Mutations in a helical minibinder against L-2,4-diaminobutyric acid acetyltransferase

A tryptophan on a β-strand, in the company of other aromatic residues, marks the site studied here on L-2,4-diaminobutyric acid acetyltransferase from Alphaproteobacteria. Every structure and every effect on binding described below was computed, not measured.

Target sequence: MSNETAEFAGADPVPDRSHTKSTLDVRIAPPVAEDAAEVNALIAACPPLDSNSLYANLIQCTHFAETCAVAWMGGKIAGWISGHRPPSDKDTFFLWQVAVRQDVRGRGLPRRMLAEIFARPAQSGVDRIQTSITRENEASWALFRNVSTWLGAPMREEIWFDREKHFGGRHASEFLVSIGPFSMTSIPT

Starting binder sequence: MSEEEFERLLEEMIELIEAGDNAAADMLFVKIFEAGNPEQQFILFVVYMAMRRQANQRRREQQ

Folding the sequences together gives this model.
Amino acid sequence: MSNETAEFAGADPVPDRSHTKSTLDVRIAPPVAEDAAEVNALIAACPPLDSNSLYANLIQCTHFAETCAVAWMGGKIAGWISGHRPPSDKDTFFLWQVAVRQDVRGRGLPRRMLAEIFARPAQSGVDRIQTSITRENEASWALFRNVSTWLGAPMREEIWFDREKHFGGRHASEFLVSIGPFSMTSIPT
Amino acid sequence: MSEEEFERLLEEMIELIEAGDNAAADMLFVKIFEAGNPEQQFILFVVYMAMRRQANQRRREQQ
Repeated sequence: MSNETAEFAGADPVPDRSHTKSTLDVRIAPPVAEDAAEVNALIAACPPLDSNSLYANLIQCTHFAETCAVAWMGGKIAGWISGHRPPSDKDTFFLWQVAVRQDVRGRGLPRRMLAEIFARPAQSGVDRIQTSITRENEASWALFRNVSTWLGAPMREEIWFDREKHFGGRHASEFLVSIGPFSMTSIPT
Repeated sequence: MSEEEFERLLEEMIELIEAGDNAAADMLFVKIFEAGNPEQQFILFVVYMAMRRQANQRRREQQ
């Protein structure tokens, strides 16, 4: 298993909508600067190892706040999505990372956070999700296949950063994975 | 910043991540972000997060 972040939590069966309010009460919102330390701690607690600097999370919680989401449960952060709108591609949301606290995995939280982001007025016009994945990262491929199914949209891949050309043979190639076009008209607030 | 300088600094950051010198890598990451144009900032985050993920995965697999 290549990446042990909460991306696995998104592989659960479709949550029963009749139980959403009674079993998982979360508030999803853009981050603010004060959230960065808790976000950093959540990420460190999801994979076996710390993968981010606090500075990177601070920038995401300020400069990129409108393309990121924090899920709050009982006054504590239970989930995180970070992403960005590529400057040269206004129809695309680029997903950087998904983290879900272990005790709330398997309840559809990644889908809820993505839906909240795409419902924001500032994200109107987005009809494609992209991310970067190595071939061996089975968990991320599974997450993106689930997102493709959820959105009813085709999934495509192409090599983006080549092992030989860009990494001098020292790192695995990164594939640009794209899902789209999709429409959020079937997803209420 | 010029594309040549950007690519050189990215390569340096990747080497620091691979060596496990995350403090130095994070300092360089911030410097590149502050000097980069929007497209460079986007690529910077993609590369930073991908290389941190790959380096952490290799460390776990070597145990």

The 63-residue binder began with its third helix against the target's Phe94, Trp96 and Trp160 and reaching on to Glu174. Its second helix met the target's helical stretch from Tyr55 to Phe64, and its first reached Arg170 and His171. Each design was made from, and compared with, the best design so far, initially the starting binder. All mutations were in the binder.

(1) This design had asparagine in place of Phe42, glutamine in place of Arg53 and histidine in place of Asn56, all on the third helix. Phe42 had rested against the target's His84, Pro86, Pro87, Phe94 and Trp160. Arg53 had touched the target's Asn3, hydrogen-bonded to the Ser132 backbone and formed a salt bridge with Glu174, while Asn56 had only grazed Asp50 and Ser51. Predicted binding was much weaker, and the model could not place the binder reliably. Removing an aromatic anchor and a charge pair together may have been responsible.

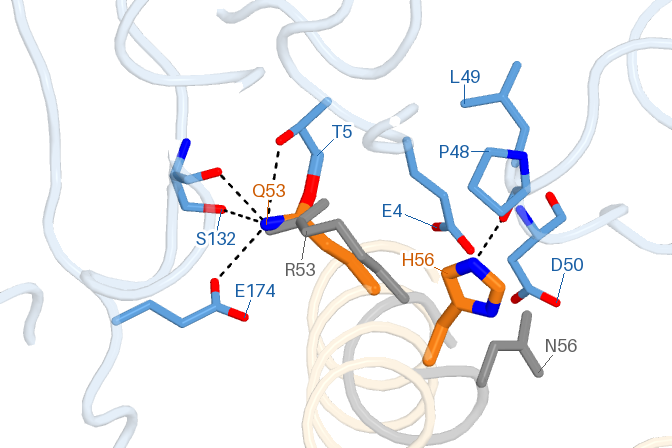
Glutamine in place of Arg53 and histidine in place of Asn56 near the target's Asp50, Ser132 and Glu174, with old side chains gray, new ones orange and target residues blue. Each close-up shows one of several predicted models, with close polar atoms joined by dashes; the text goes by what most predictions agree on, which may be fewer bonds.

(2) Glutamate in place of Pro38, serine in place of Phe42 and phenylalanine in place of Met49 were tried together. Pro38 had touched the target's Pro87, Phe42 its patch of prolines and aromatic rings, and Met49 its Trp96 and Gln97. The result was a predicted loss. Glu38 and Phe49 kept their predecessors' partners, but Ser42 made only a hydrogen bond to the target's His84, and the binder's Tyr48 lost a hydrogen bond to Ser53. The uncovered nonpolar patch was the likeliest cost.

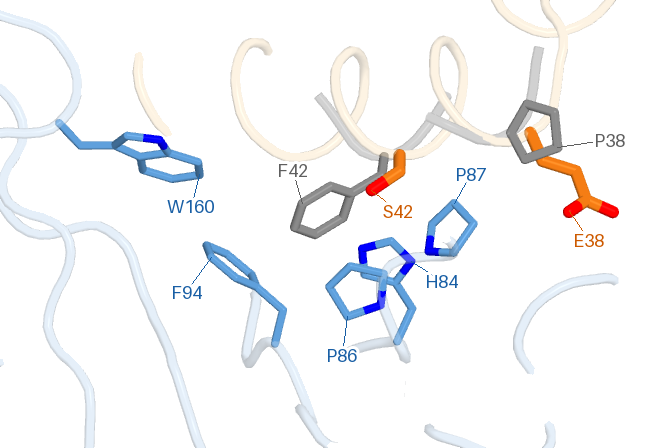
Serine in place of Phe42 and glutamate in place of Pro38 beside the target's His84, Pro86, Pro87, Phe94 and Trp160.

(3) The design carried threonine in place of Val46, which had lain against the target's Phe94, Trp160 and Phe161, and glutamine in place of Met49, which had contacted Trp96 and Gln97. The pair was predicted to strengthen binding, and both were kept. Thr46 stayed on the target's Phe94 and Trp160 and added a hydrogen bond to Trp96. Gln49 met Asn52 and Trp96, and the binder's Arg52 gained a salt bridge to Asp50. Threonine has roughly valine's shape plus a hydroxyl, which may suit a spot beside an indole NH, although neither mutation was tested alone.

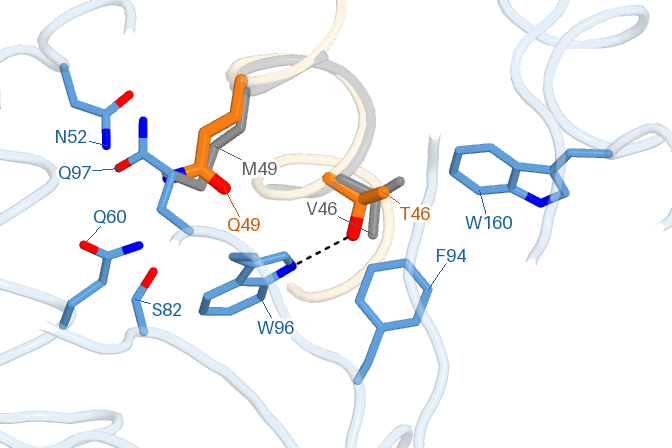
Threonine in place of Val46 and glutamine in place of Met49 among the target's Asn52, Phe94, Trp96, Gln97 and Trp160.

(4) Serine in place of Glu7, a first-helix residue with no lasting target contact, was combined with serine in place of Phe42, which had covered the target's His84, Pro86, Pro87 and Phe94. By the model, this design was less likely to bind. Ser7 remained uninvolved, and Ser42 again offered only a hydrogen bond to the target's His84. That bond was probably a poor substitute for the broad face of a ring.

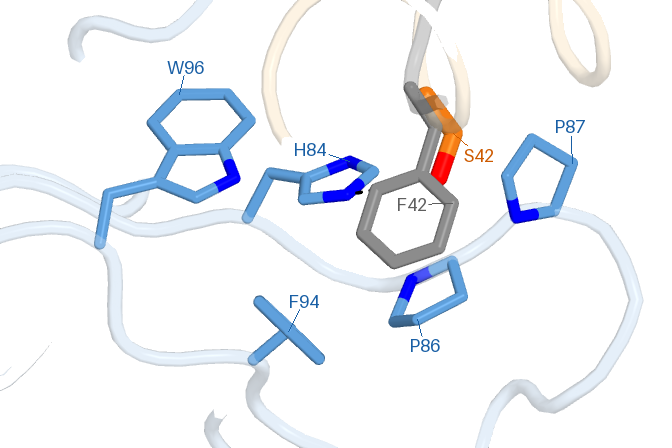
Serine in place of Phe42 near the target's His84, Pro86, Pro87, Phe94 and Trp96.

(5) Next came aspartate in place of Glu18 and alanine in place of Ile43. Glu18, on the first helix, had touched and hydrogen-bonded to the target's His171, and Ile43 had merely brushed Trp160. Predicted binding was essentially unchanged, and neither mutation was kept. Asp18 preserved both interactions with the histidine, while Ala43 made no steady contact. A shorter acid apparently sufficed, and the isoleucine seemed to have contributed little.

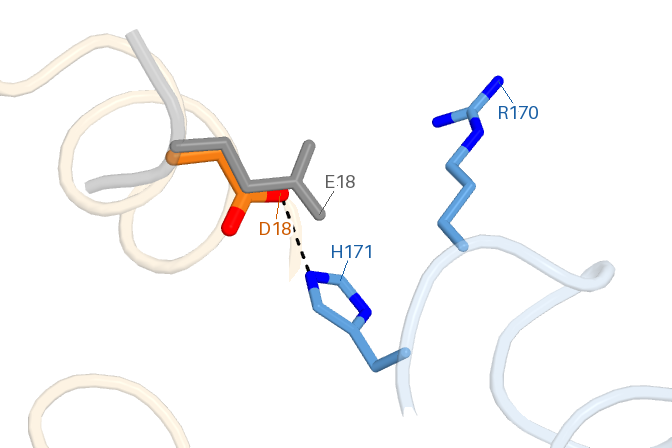
Aspartate in place of Glu18 beside the target's Arg170 and His171.

(6) This design had asparagine in place of Glu11, valine in place of Phe42 and glutamate in place of Phe45. Glu11 had made no regular contact, Phe42 had occupied the patch around the target's Pro86, and Phe45 had nestled among Ala56, Ile59, Gln60, Phe64 and Trp96. A large predicted loss followed, with no trustworthy arrangement of the complex. Shrinking one hydrophobic anchor while putting a charge into a mostly nonpolar pocket was a plausible cause.

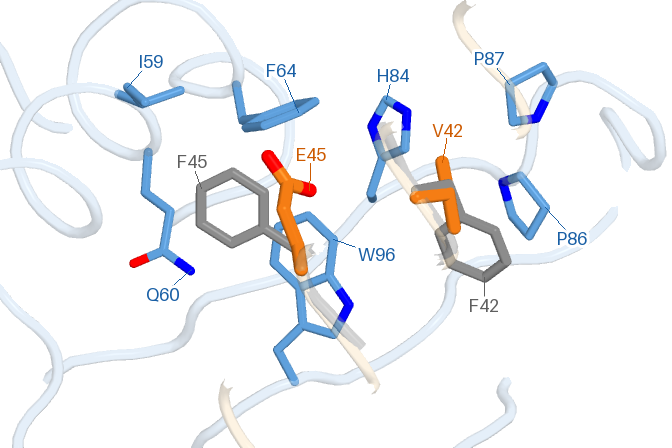
Glutamate in place of Phe45 and valine in place of Phe42, overlaid on the earlier design's pose, near the target's Ile59, Phe64, His84, Pro87 and Trp96.

(7) The only mutation was tyrosine in place of Pro38, which had sat near the start of the third helix against the target's Pro87. It was predicted to weaken binding greatly. Tyr38 still touched Pro87, and the small shifts elsewhere did not explain so large an effect.

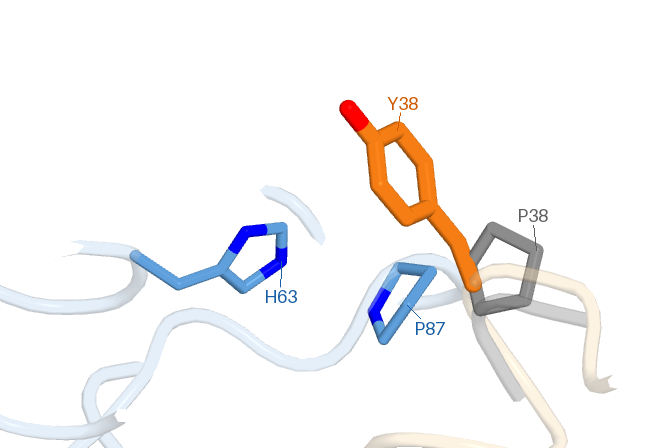
Tyrosine in place of Pro38 with the target's His63 and Pro87.

(8) Isoleucine in place of Ala50 was tested alone, midway along the third helix, where the alanine had touched only the target's Glu174. Predicted binding was stronger, and this became the best design so far. Ile50 reached the target's Ser132 and Phe161 as well as Glu174. The larger nonpolar side chain probably filled space that a methyl group had left empty.

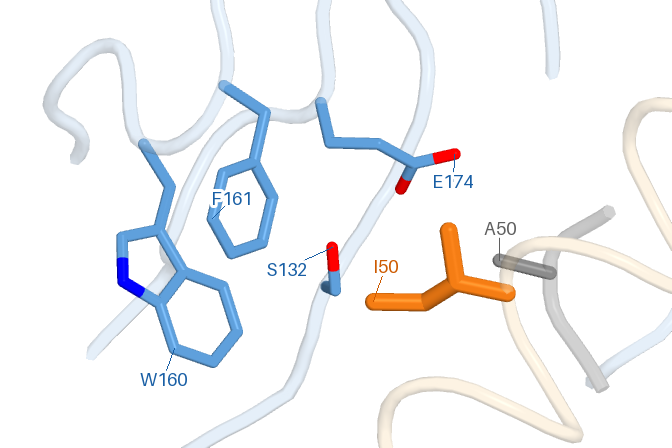
Isoleucine in place of Ala50 among the target's Ser132, Trp160, Phe161 and Glu174.

(9) Threonine in place of Asp26 accompanied isoleucine in place of Thr46. Asp26, on the second helix, had contacted the target's Ser53, and Thr46 had lain on Phe94 and Trp160 while hydrogen-bonding to Trp96. The model rated this design far less likely to bind. Thr26 touched the target's Tyr55 instead, and Ile46 kept the packing but could not make the hydrogen bond. The binder's Arg52 also lost its salt bridge to Asp50, though Arg60 gained one. Together with design 3, this suggested a preference for a small hydroxyl-bearing residue at position 46, without excluding a cost at position 26.

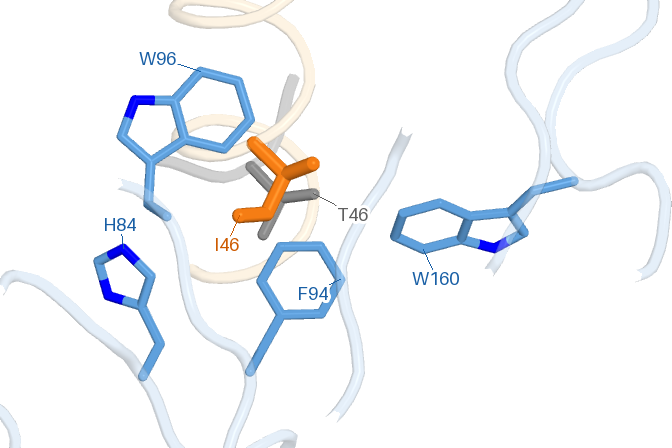
Isoleucine in place of Thr46 near the target's His84, Phe94, Trp96 and Trp160.

(10) This design had methionine in place of Gln54, which had touched the target's His171 and hydrogen-bonded to Glu174 and the Ala172 backbone. The mutation was predicted to weaken binding. Met54 lay against the target's Phe167, His171 and Glu174 without those bonds, and the binder's Arg53 lost its bond to the Ser132 backbone. Added nonpolar contact apparently did not make up for the amide.

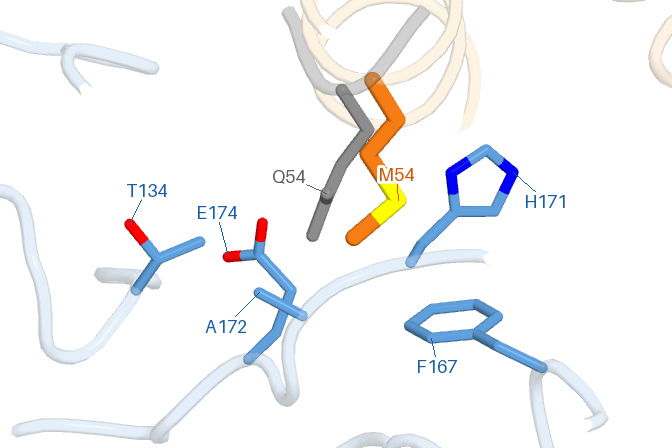
Methionine in place of Gln54 beside the target's Phe167, His171, Ala172 and Glu174.

(11) The mutations were methionine in place of Phe45, phenylalanine in place of Tyr48 and arginine in place of Met51. Phe45 had filled the pocket between the target's Ile59, Phe64 and Trp96. Tyr48 had touched Asn52 and hydrogen-bonded to the Ser53 backbone, and Met51 had contacted Phe167 and His171. Together they gave a predicted gain and were carried forward. Met45 retained all the pocket contacts, Phe48 settled on the target's Ser53 and Ala56, and Arg51 stayed on Phe167. The binder's Asp26 now hydrogen-bonded to Ser53, and its Phe29 reached Ile59. A flexible methionine and the removal of a hydroxyl may have let the helices seat better, but the contributions could not be separated.

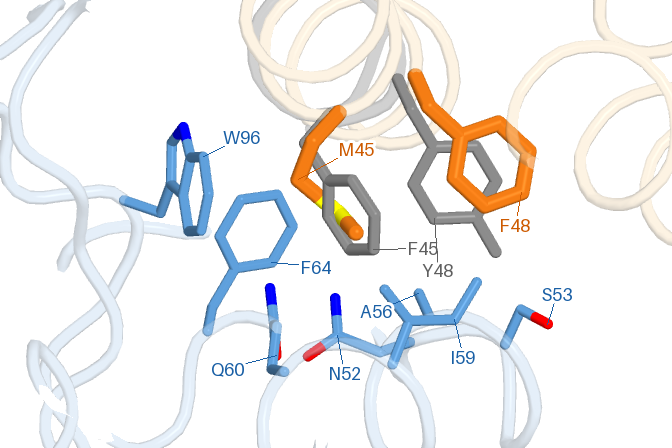
Methionine in place of Phe45 and phenylalanine in place of Tyr48 near the target's Ser53, Ala56, Ile59, Phe64 and Trp96.

(12) Leucine in place of Phe29, aspartate in place of Pro38 and tyrosine in place of Arg52 were introduced together. The old residues had touched, respectively, the target's Ala56 and Ile59, its Pro87, and its Ser53. This design was more likely to bind, by the model, and became the best design so far. Leu29 added the target's Tyr55 to its partners, Asp38 stayed on Pro87, and Tyr52 covered both Asn52 and Ser53. Broader packing at positions 29 and 52 may have helped, though no mutation was isolated. Position 38 evidently did not require proline.

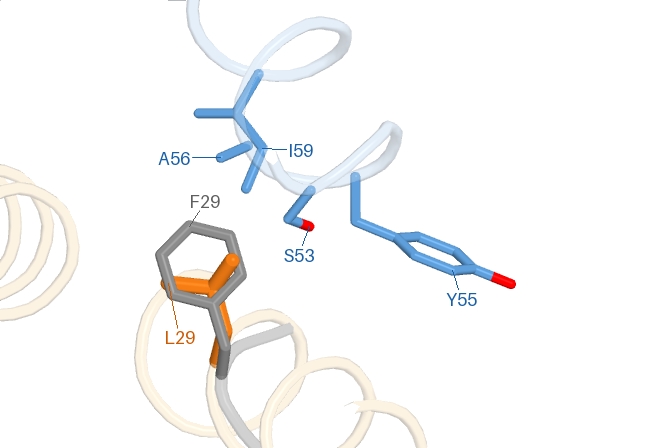
Leucine in place of Phe29 against the target's Ser53, Tyr55, Ala56 and Ile59.

(13) The single mutation was tryptophan in place of Arg51, which had leaned on the target's Phe167. Predicted binding stayed about level, and arginine was retained. Trp51 touched both Phe161 and Phe167 of the target, while the binder's Gln54 lost contact with Phe167 and regained its bond to the Ala172 backbone. The extra aromatic contact seemed to bring no net benefit.

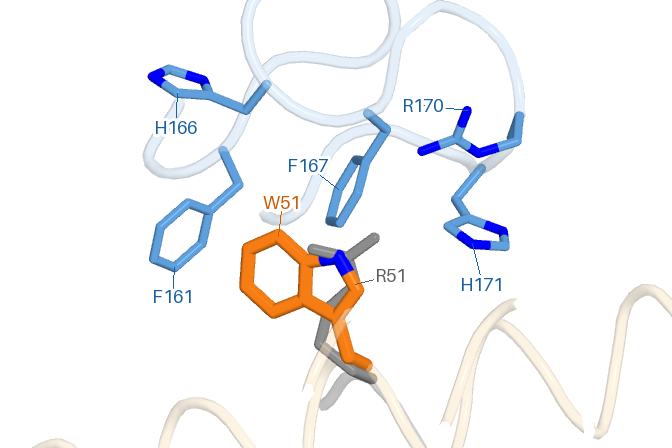
Tryptophan in place of Arg51 near the target's Phe161, Phe167 and His171.

(14) This design had asparagine in place of Glu39, valine in place of Gln54 and alanine in place of Arg60. Glu39 had hydrogen-bonded to the target's Ser88 backbone, Gln54 had touched Phe167 and His171 and bonded to Glu174, and Arg60 had skimmed Asn3 and Asp50. Predicted binding was weaker. Asn39 scarcely reached the target, Val54 kept only His171, and Ala60 had no stable partner. The binder's Glu18 and Arg58 also lost hydrogen bonds. As in design 10, the loss of polar links was the likely reason.

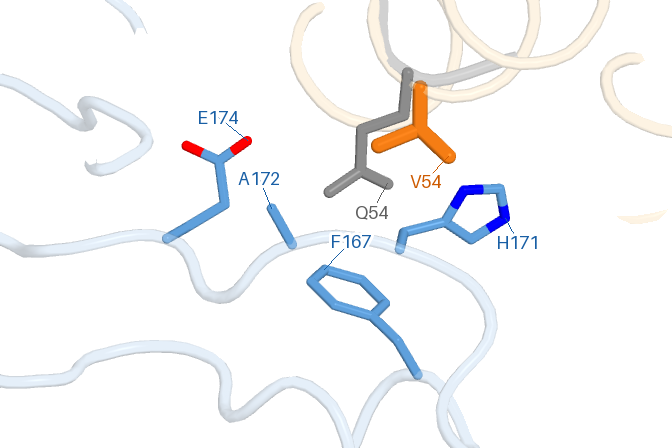
Valine in place of Gln54 with the target's Phe167, His171, Ala172 and Glu174.

(15) Tyrosine in place of Met45 was joined by glutamine in place of Arg53 and glycine in place of Ala55. Met45 had occupied the pocket beside the target's Trp96, Arg53 had paired with Glu174, and Ala55 had lightly touched His171. The predicted loss was large. The binder shifted, Tyr45 stayed in the pocket but lost the target's Gln60, Gln53 formed no salt bridge, and Gly55 made no steady contact. A hydroxyl crowding the pocket, the missing charge and glycine's poor helix propensity could each have contributed.

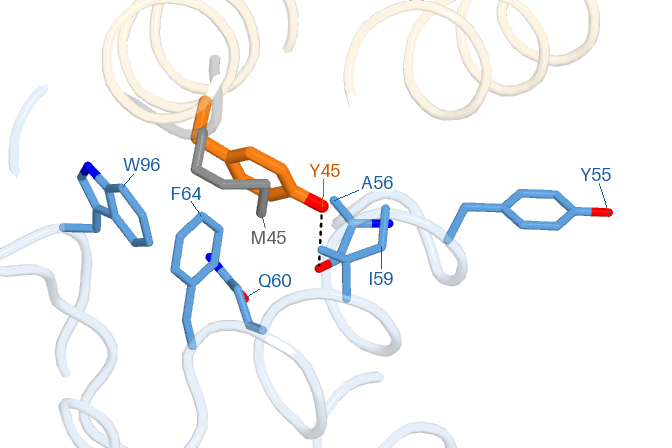
Tyrosine in place of Met45 among the target's Ala56, Ile59, Gln60, Phe64 and Trp96.

(16) The design carried leucine in place of Phe33, serine in place of Tyr52 and leucine in place of Arg53. Phe33, on the second helix, had rested on the target's Ile59, His63 and Phe64, Tyr52 on Asn52 and Ser53, and Arg53 had formed the salt bridge to Glu174. These mutations were predicted to weaken binding sharply. Leu33 no longer reached the target's His63, and neither Ser52 nor Leu53 held a contact. Every design lacking Arg53 had fared much worse, which pointed to the salt bridge, although other mutations were always present.

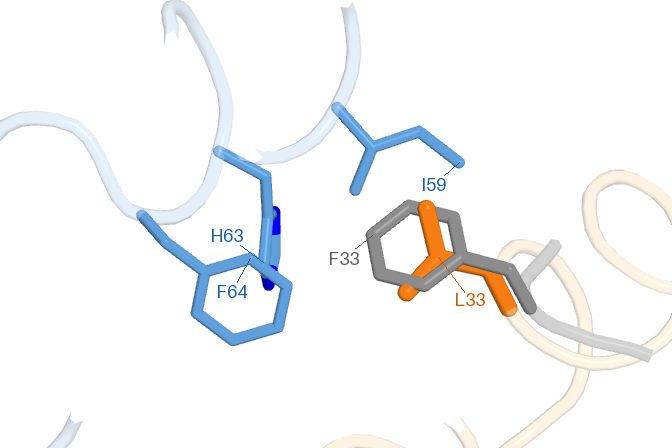
Leucine in place of Phe33 beside the target's Ile59, His63 and Phe64.

Design 12 was the best overall, with a confidently modelled interface and far stronger predicted binding than the starting binder. It carried Leu29, Asp38, Met45, Thr46, Phe48, Gln49, Ile50, Arg51 and Tyr52.

Final binder sequence: MSEEEFERLLEEMIELIEAGDNAAADMLLVKIFEAGNDEQQFILMTVFQIRYRQANQRRREQQ

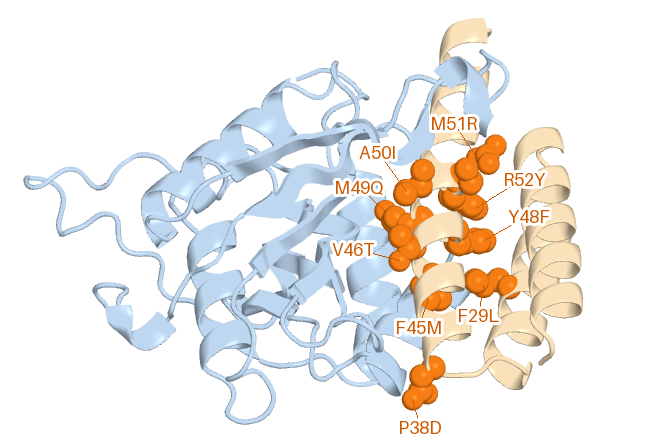
The final complex, with the target pale blue, the binder pale orange and the side chains that differ from the start as orange spheres.

The predictions favored a hydrophobic core on the binder's third helix: phenylalanine at position 42 over the target's His84, Pro86, Pro87 and Phe94, methionine at 45 between Ile59, Phe64 and Trp96, and isoleucine at 50 beside Ser132 and Glu174. Within that core, the preferred designs had threonine at 46, hydrogen-bonded to the target's Trp96. The binder's Leu29, Phe33, Phe48 and Tyr52 covered the target's surface from Asn52 to Phe64, while its Arg53 and Gln54 supplied a charge and an amide for Glu174. Binder positions 18, 43 and 51 tolerated the changes tried.

The clearest things to avoid, by the model, were tyrosine at 38 and a nonpolar residue at 54. Designs with a smaller residue at 42, glutamate or tyrosine at 45, isoleucine at 46 or an uncharged residue at 53 were also disfavored, though those mutations were only tested in combination with others.